Tuning an antibody Fv against a biotin carboxyl carrier protein

The target was the biotin carboxyl carrier protein of acetyl-CoA carboxylase from Actinomycetota, or possibly one domain of it: MSTMNAQLPGVFYRRPSPEQDPFIEEGGTVEPGQLVALIEVMKTFNEVKADRSGTISKFLLNEGDEVEAGQGIVEVDEA

The starting binder was an antibody Fv with these heavy and light variable domains: VH: QVQLQESGPGLVAPSQSLSITCTVSGFSFTSYYVNWVRQPPGKGLEWLGMIDYDGDTYYNSALKSRLSISKDNSKSQVFLKMNSLHTDDTARYYCARSDLLRIDYWGQGTTVTVSS VL: DIVLTQSPASLSASVGETVTITCRASGNIGSFLAWYQQKQGKSPQLLVYYASKLADGVPSRFSGSGSGTQYSLKINSLQPDDFGSYYCQHSLTALYTFGGGTKLEIK

Structure prediction before any mutation:
């Protein structure tokens, strides 16, 4: 179990719109490079991609939450 | 059914203002962005601007001084206003829904001709 | 503003051929790139978003690829229904832009 941290401060998005499914669900598996979230910094979107393989166990933030650099954003159960 | 429908004046004289209404249905108006895109006859697509679900607006930088986008959530309508029209503003005007990654639904468009 | 340059501006190809259309961005736009098809007299329709994800109902003979500043739309086994214009568009920021378009004519 490890935590992925934000590289940038901004506004957190885990889905393309409030009415759509997340980019990746809790319980879903990820590989390095897969999109997990977006962080909006000054009206520019930045991709948050998995840097490890594993299962997403929990998102620590929701749509529209402000995030700080170094803050935990998702917990991953590594394989 | 997701639908967007544009309603505009058809013919407008140069130097006047254009007003177009986009009426939306079949989705939560407060959960998506609405874009305006135009296409002059025989030419490509030109993005004009958008309004997000919080009401913040963003405009094509070359046209920003002449454009205004607003919405009325209670009527499910988005409005485009363009001032100081030229004949070069003759185009088909579309409204289109988007999320953070894509423009997924387009209206049929309405033709506006700017002519004396 | 990000400028998207499409090439070629037009091309002709035969049914059954494979064609590739390219889009070059003036700055890094990551995977924030979509492709649209517009048939004569119709509204544009989404084909590909996030550089490589197929929109619902789009045949698998369409595929998108690329990242950074270089992107491609590939159409395998070209069908008569595929002629029309193709546009790329970025969503890196709230200030979208479209490429200039590519007109595909079927011989």

The site had two parts. The heavy chain lay over the target loop from Pro16 to Gln20, while the light chain met the strand carrying Thr44, Phe45 and Glu47. Between them, target Tyr13, Pro16, Leu38 and Phe45 formed a largely nonpolar patch.

Binder residues are marked heavy or light, and all others belong to the target. Numbering is sequential along each chain and follows no antibody scheme. Every structure and binding effect here was computed, and none was measured.

Design 1. Four substitutions were made together: heavy S28I, heavy Y32W, heavy L100T and light F32T. Heavy Ser28 had grazed Glu19, and heavy Tyr32 had rested on Ser17 and Glu19. Heavy Leu100 had covered the nonpolar patch, and light Phe32 had touched Leu38, Phe45 and Glu47. Predicted binding was greatly reduced. No reliable pose emerged, so there were no new contacts to read. Shrinking two hydrophobic side chains to threonine may have uncovered the patch, but no single substitution could be blamed.

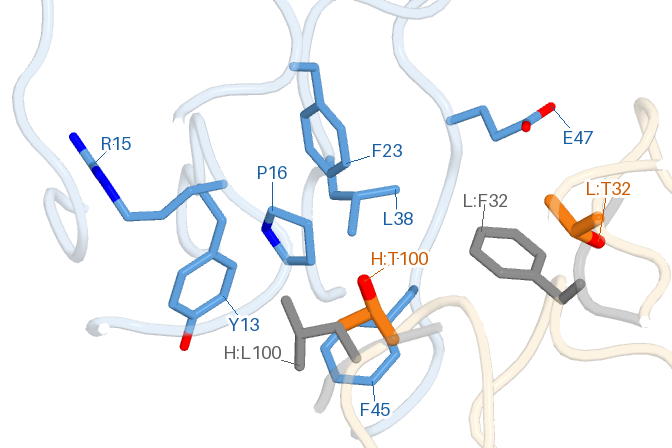
Heavy L100T and light F32T near target Tyr13, Pro16, Leu38, Phe45 and Glu47, with old side chains in gray, new ones in orange and target residues in blue. These views use one predicted model apiece and draw its polar contacts as dashes; the text counts only contacts that most of the models share.

Design 2. Heavy D99F replaced a CDR-H3 aspartate that lay against Pro16 and hydrogen-bonded to Gln20. It came out far behind the start in the prediction. The phenylalanine reached Tyr13, Pro16, Ser17 and Pro18, and heavy Asp52 gained a salt bridge to Lys43. However, the Gln20 bond was gone, and heavy Tyr32 took over from heavy Ser31 on Pro18 and Glu19. The wider contact apparently did not repay the disturbed hydrogen bonds.

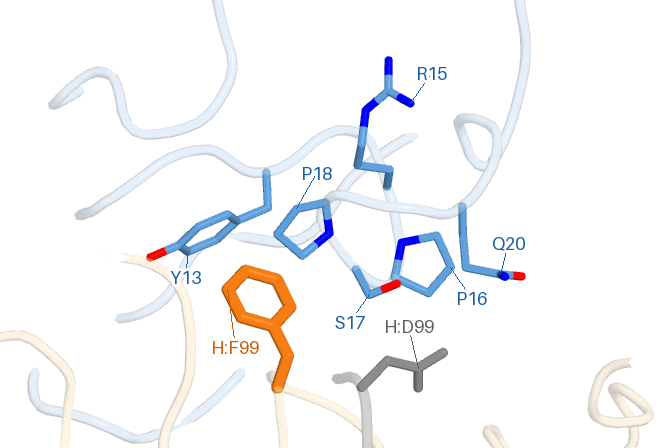
Heavy D99F beside target Tyr13, Pro16, Ser17, Pro18 and Gln20.

Design 3. Heavy L100R was combined with light S31Y, light F32Q and light A94R. Heavy Leu100 had sat on the nonpolar patch and light Phe32 on Leu38, Phe45 and Glu47, while light Ser31 and light Ala94 had only brushed Glu47 and Lys43, respectively. Predicted binding was improved, and this design became the running best. Heavy Arg100 kept the patch contacts, adding a hydrogen bond to the Arg15 backbone and a salt bridge to Glu63. Light Tyr31 bonded to Glu47 through its backbone, and light Gln32 bonded to Glu47 and the Phe45 backbone, although light Tyr50 lost its Glu47 bond. Light Arg94 formed a salt bridge with Glu40 and leaned on Phe45. Better pairing with the target's acidic groups probably helped, but the gain belonged to the set as a whole.

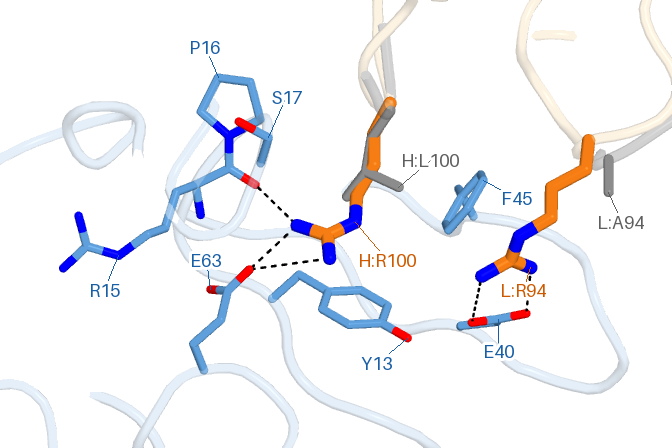
Heavy L100R and light A94R with target Tyr13, Arg15, Pro16, Glu40, Phe45 and Glu63.

Design 4. Heavy L101R changed the CDR-H3 leucine that rested against Phe23. The result was a large predicted loss. The complex could not be modelled with confidence, plausibly because a long, charged side chain suited this aromatic contact poorly.

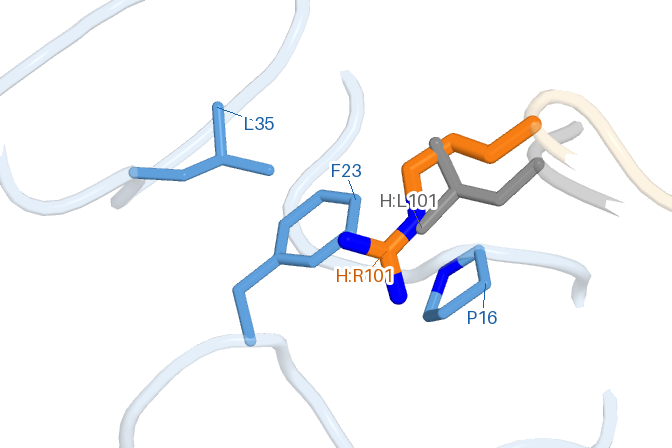
Heavy L101R near target Pro16, Phe23 and Leu35.

Design 5. Heavy R100L restored leucine where arginine had spanned the patch and reached Arg15 and Glu63. This design was predicted to bind better and became the running best. Leucine gave up both added polar links but kept the patch and the backbone hydrogen bond with Pro16, and heavy Tyr32 regained contact with Glu19. Holding a charge against nonpolar surface had probably cost more than the salt bridge returned. The comparison also placed the earlier gain with the three light-chain substitutions as a group, all of which were carried forward.

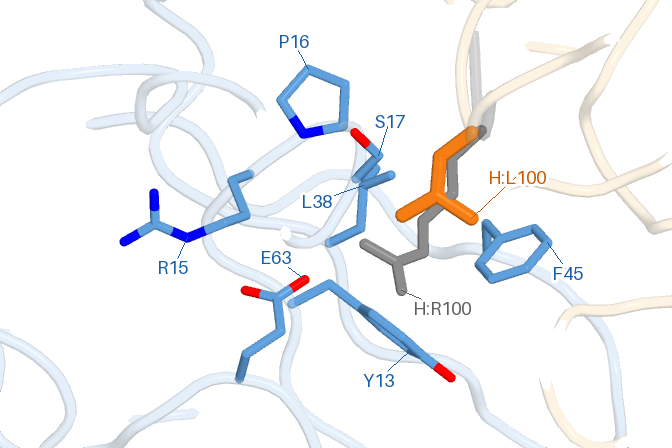
Heavy R100L among target Tyr13, Arg15, Pro16, Leu38, Phe45 and Glu63.

Design 6. Light Y50E exchanged a CDR-L2 tyrosine that lay across Leu35 and Glu47. Predicted binding was sharply reduced. The glutamate hardly reached Leu35, and light Gln32 lost its bond to Glu47. The likely causes were the missing ring and a negative charge introduced near an acidic target residue.

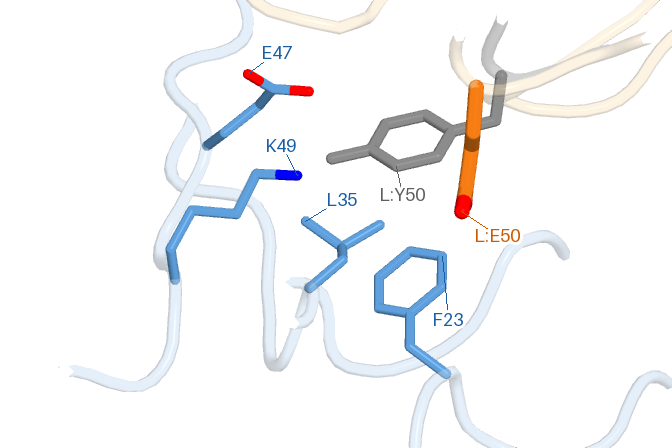
Light Y50E with target Phe23, Leu35, Glu47 and Lys49.

Design 7. Heavy Y53R replaced a CDR-H2 tyrosine in contact with Pro18. It came out ahead in the prediction and was kept in the running best. The arginine still rested on Pro18, and the backbone of heavy Ser31 gained a hydrogen bond to Ser17. The loop may have seated more closely, and a positive charge may have suited this acidic target, although no new salt bridge appeared.

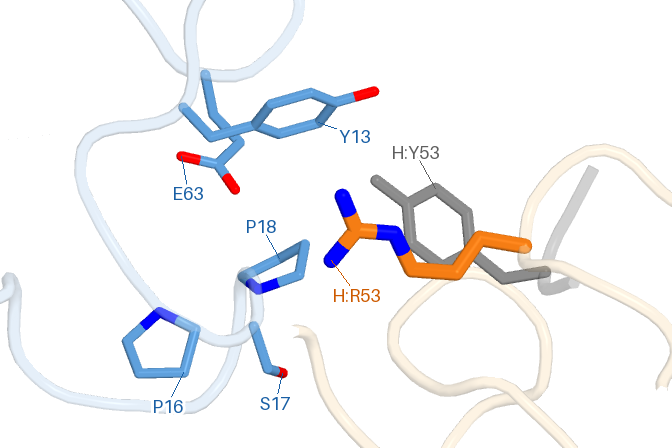
Heavy Y53R near target Tyr13, Pro16, Ser17, Pro18 and Glu63.

Design 8. Heavy D104L altered a CDR-H3 aspartate that only skimmed Gln20. A large predicted loss followed. The leucine made no lasting target contact, heavy Ser28 and heavy Ser31 lost their backbone bonds to Glu19 and Ser17, and heavy Tyr32 left Gln20. The aspartate probably helped to position the heavy-chain loops, a role that its direct contacts did not reveal.

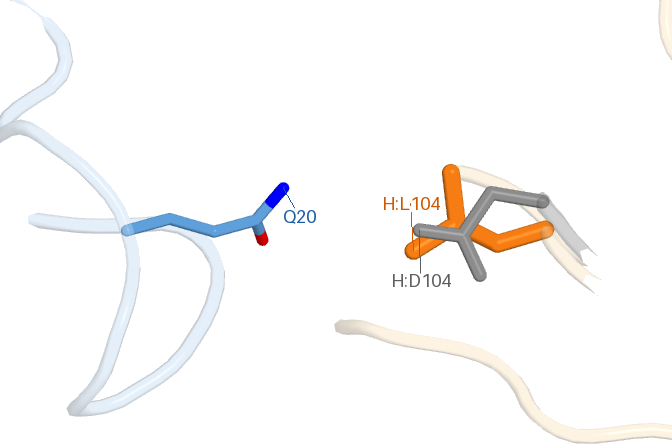
Heavy D104L and target Gln20.

Design 9. Heavy S31I changed a CDR-H1 serine that touched Pro18 and hydrogen-bonded to Glu19 and, through its backbone, to Ser17. The design was predicted to bind worse than the running best. Isoleucine stayed against Pro18 and Glu19 but made neither bond, and heavy Ser28 also lost its bond to Glu19. A small hydroxyl side chain seemed the better match for this polar loop.

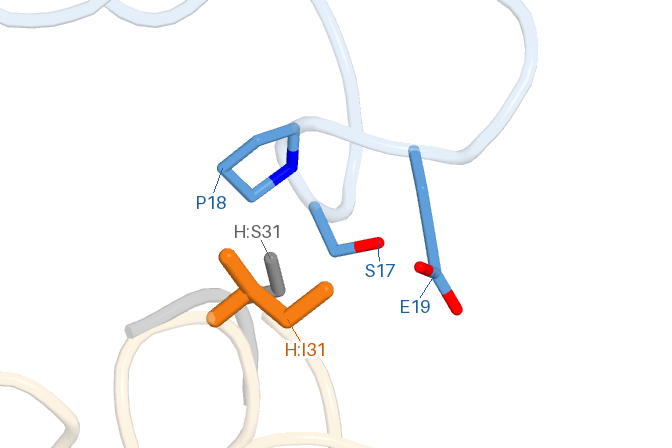
Heavy S31I beside target Ser17, Pro18 and Glu19.

Design 10. This design carried heavy R53Y, heavy Y58F, light Q32F and light R94I. Heavy Arg53 had touched Pro18, and heavy Tyr58 had hydrogen-bonded to Lys43. Light Gln32 had bonded to Phe45 and Glu47, and light Arg94 had paired with Glu40 while lying near the like-charged Lys43. The combination fell far behind in the prediction. All four new residues touched the target, and light Ile94 added a backbone bond with Lys43, but the old side chains' hydrogen bonds and salt bridge disappeared. Trading these for nonpolar contact probably hurt, though the individual effects were not separated.

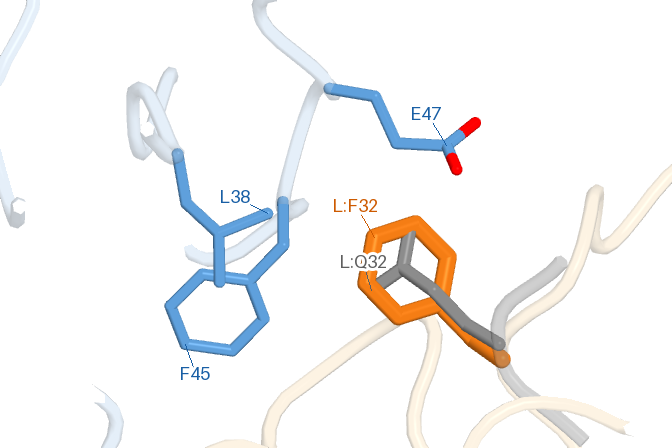
Light Q32F with target Leu38, Phe45 and Glu47.

Design 11. Light G30L added a side chain at a CDR-L1 glycine that had made marginal contact with Glu47. The substitution was expected to hurt binding severely. Leucine merely grazed Phe45, Asn46 and Glu47. Light Tyr31 and light Gln32 both lost their bonds to Glu47, although light Tyr50 regained one. Glycine may have allowed the loop shape that its neighbours needed.

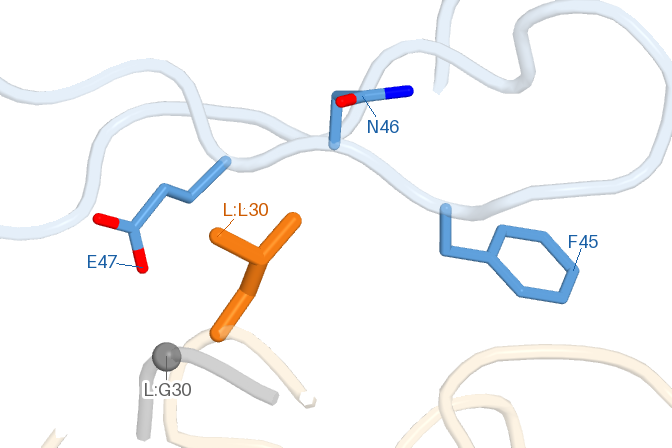
Light G30L near target Phe45, Asn46 and Glu47.

Design 12. Heavy R53Y and heavy L101F were joined by light T93S and light R94A. Heavy Arg53 had rested on Pro18, heavy Leu101 on Phe23 and light Thr93 on Thr44, while light Arg94 had engaged Glu40 and Phe45. This design was predicted to bind far worse. With no trustworthy pose, the contacts could not explain why. Crowding near Phe23 and the removal of both arginines were possible causes.

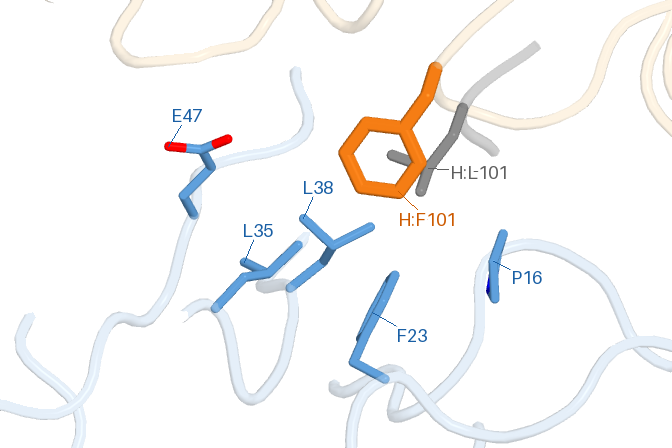
Heavy L101F among target Pro16, Phe23, Leu35, Leu38 and Glu47.

Design 13. The heavy chain received F27Y, S31F, R97K and L100R. Heavy Phe27 and heavy Arg97 had lightly touched Glu19 and Gln20, respectively, heavy Ser31 had held Ser17 through Glu19, and heavy Leu100 had covered the patch. The predicted loss was large. Heavy Tyr27 settled against Glu19 and heavy Arg100 again reached Glu63, but heavy Phe31 kept only Pro18 and heavy Lys97 had no stable contact. This agreed with the earlier preferences for heavy Ser31 and heavy Leu100, without isolating either.

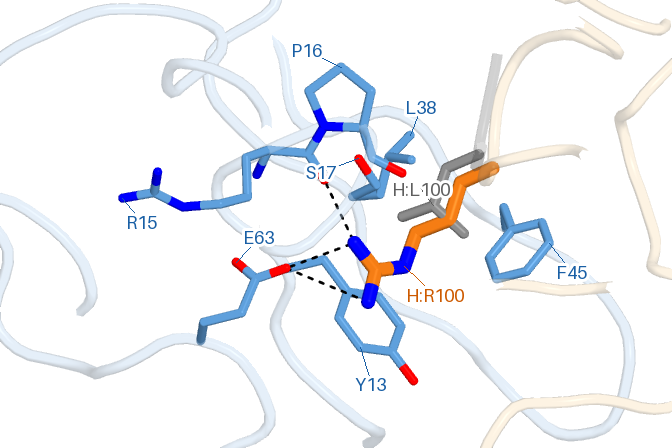
Heavy L100R with target Tyr13, Arg15, Pro16, Leu38, Phe45 and Glu63.

Design 14. Heavy Y32R replaced the CDR-H1 ring lying over Ser17, Glu19 and Gln20. Predicted binding was reduced. The arginine formed a salt bridge with Glu19 and a hydrogen bond to Ser17, yet heavy Ser28 and heavy Ser31 lost their backbone bonds to those same residues. The flat tyrosine may have supported the surrounding loop better than a flexible, charged chain.

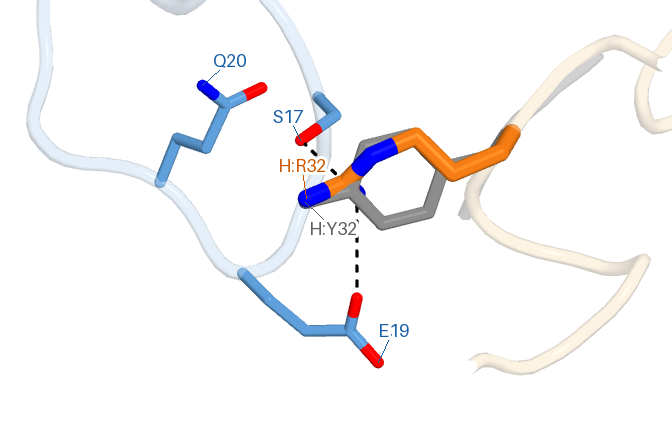
Heavy Y32R beside target Ser17, Glu19 and Gln20.

Design 15. Heavy S28D changed a CDR-H1 serine whose backbone bonded to Glu19. Predicted binding was essentially unchanged, and the running best kept its serine. Aspartate preserved the backbone bond and touched Glu19 despite their like charges, while the hydrogen bonds to Ser17 and Glu19 passed from heavy Ser31 to heavy Tyr32. A contact made through the backbone probably left some freedom in the side chain.

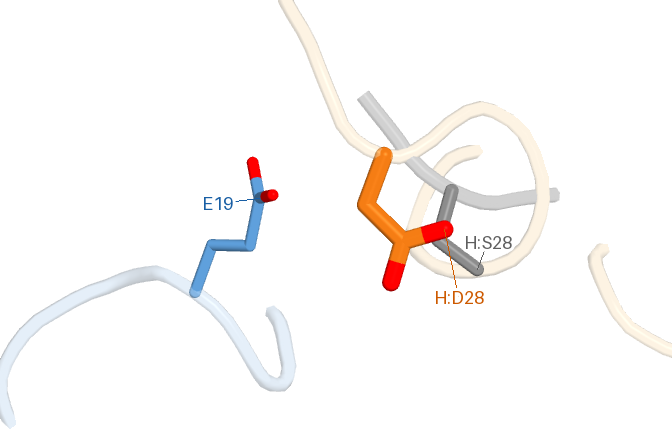
Heavy S28D and target Glu19.

The overall best was design 7, which carried heavy Y53R, light S31Y, light F32Q and light A94R. It had a confidently modelled interface and was predicted to bind far better than the start.

Its sequence was: VH: QVQLQESGPGLVAPSQSLSITCTVSGFSFTSYYVNWVRQPPGKGLEWLGMIDRDGDTYYNSALKSRLSISKDNSKSQVFLKMNSLHTDDTARYYCARSDLLRIDYWGQGTTVTVSS VL: DIVLTQSPASLSASVGETVTITCRASGNIGYQLAWYQQKQGKSPQLLVYYASKLADGVPSRFSGSGSGTQYSLKINSLQPDDFGSYYCQHSLTRLYTFGGGTKLEIK

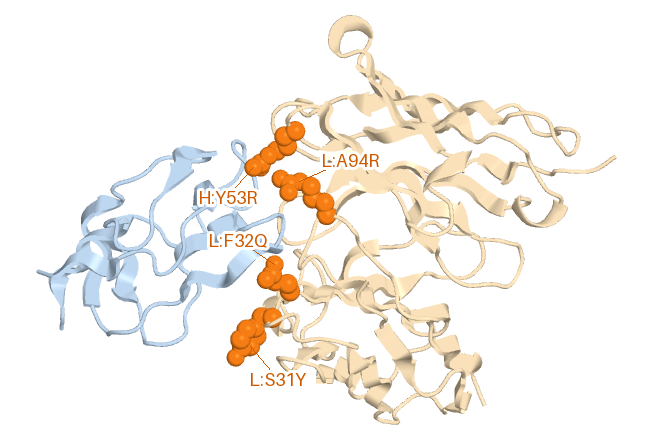
The whole final complex, with the target in pale blue, the binder in pale orange and side chains that differ from the start as orange spheres.

Taken together, the predictions favored a nonpolar centre flanked by matched polar contacts. In the centre they preferred heavy Leu100 on Tyr13, Pro16, Leu38 and Phe45, and heavy Leu101 on Phe23. Along the target loop they favored a small hydroxyl at heavy Ser31, an aromatic ring at heavy Tyr32, arginine at heavy position 53 beside Pro18, and heavy Asp99 as a hydrogen-bond partner for Gln20. On the strand side they favored the ring of light Tyr50 and, as a group, light Tyr31 and light Gln32 bonding to Glu47 with light Arg94 pairing with Glu40.

The predictions argued against arginine in the nonpolar centre, an acid at light position 50 and hydrophobic bulk at heavy position 31. They also disfavored leucine in place of light Gly30 or heavy Asp104, which scarcely met the target but seemed to support the loops that did. A new salt bridge was not enough on its own: predicted binding was best when the central packing and the backbone hydrogen bonds around it stayed intact.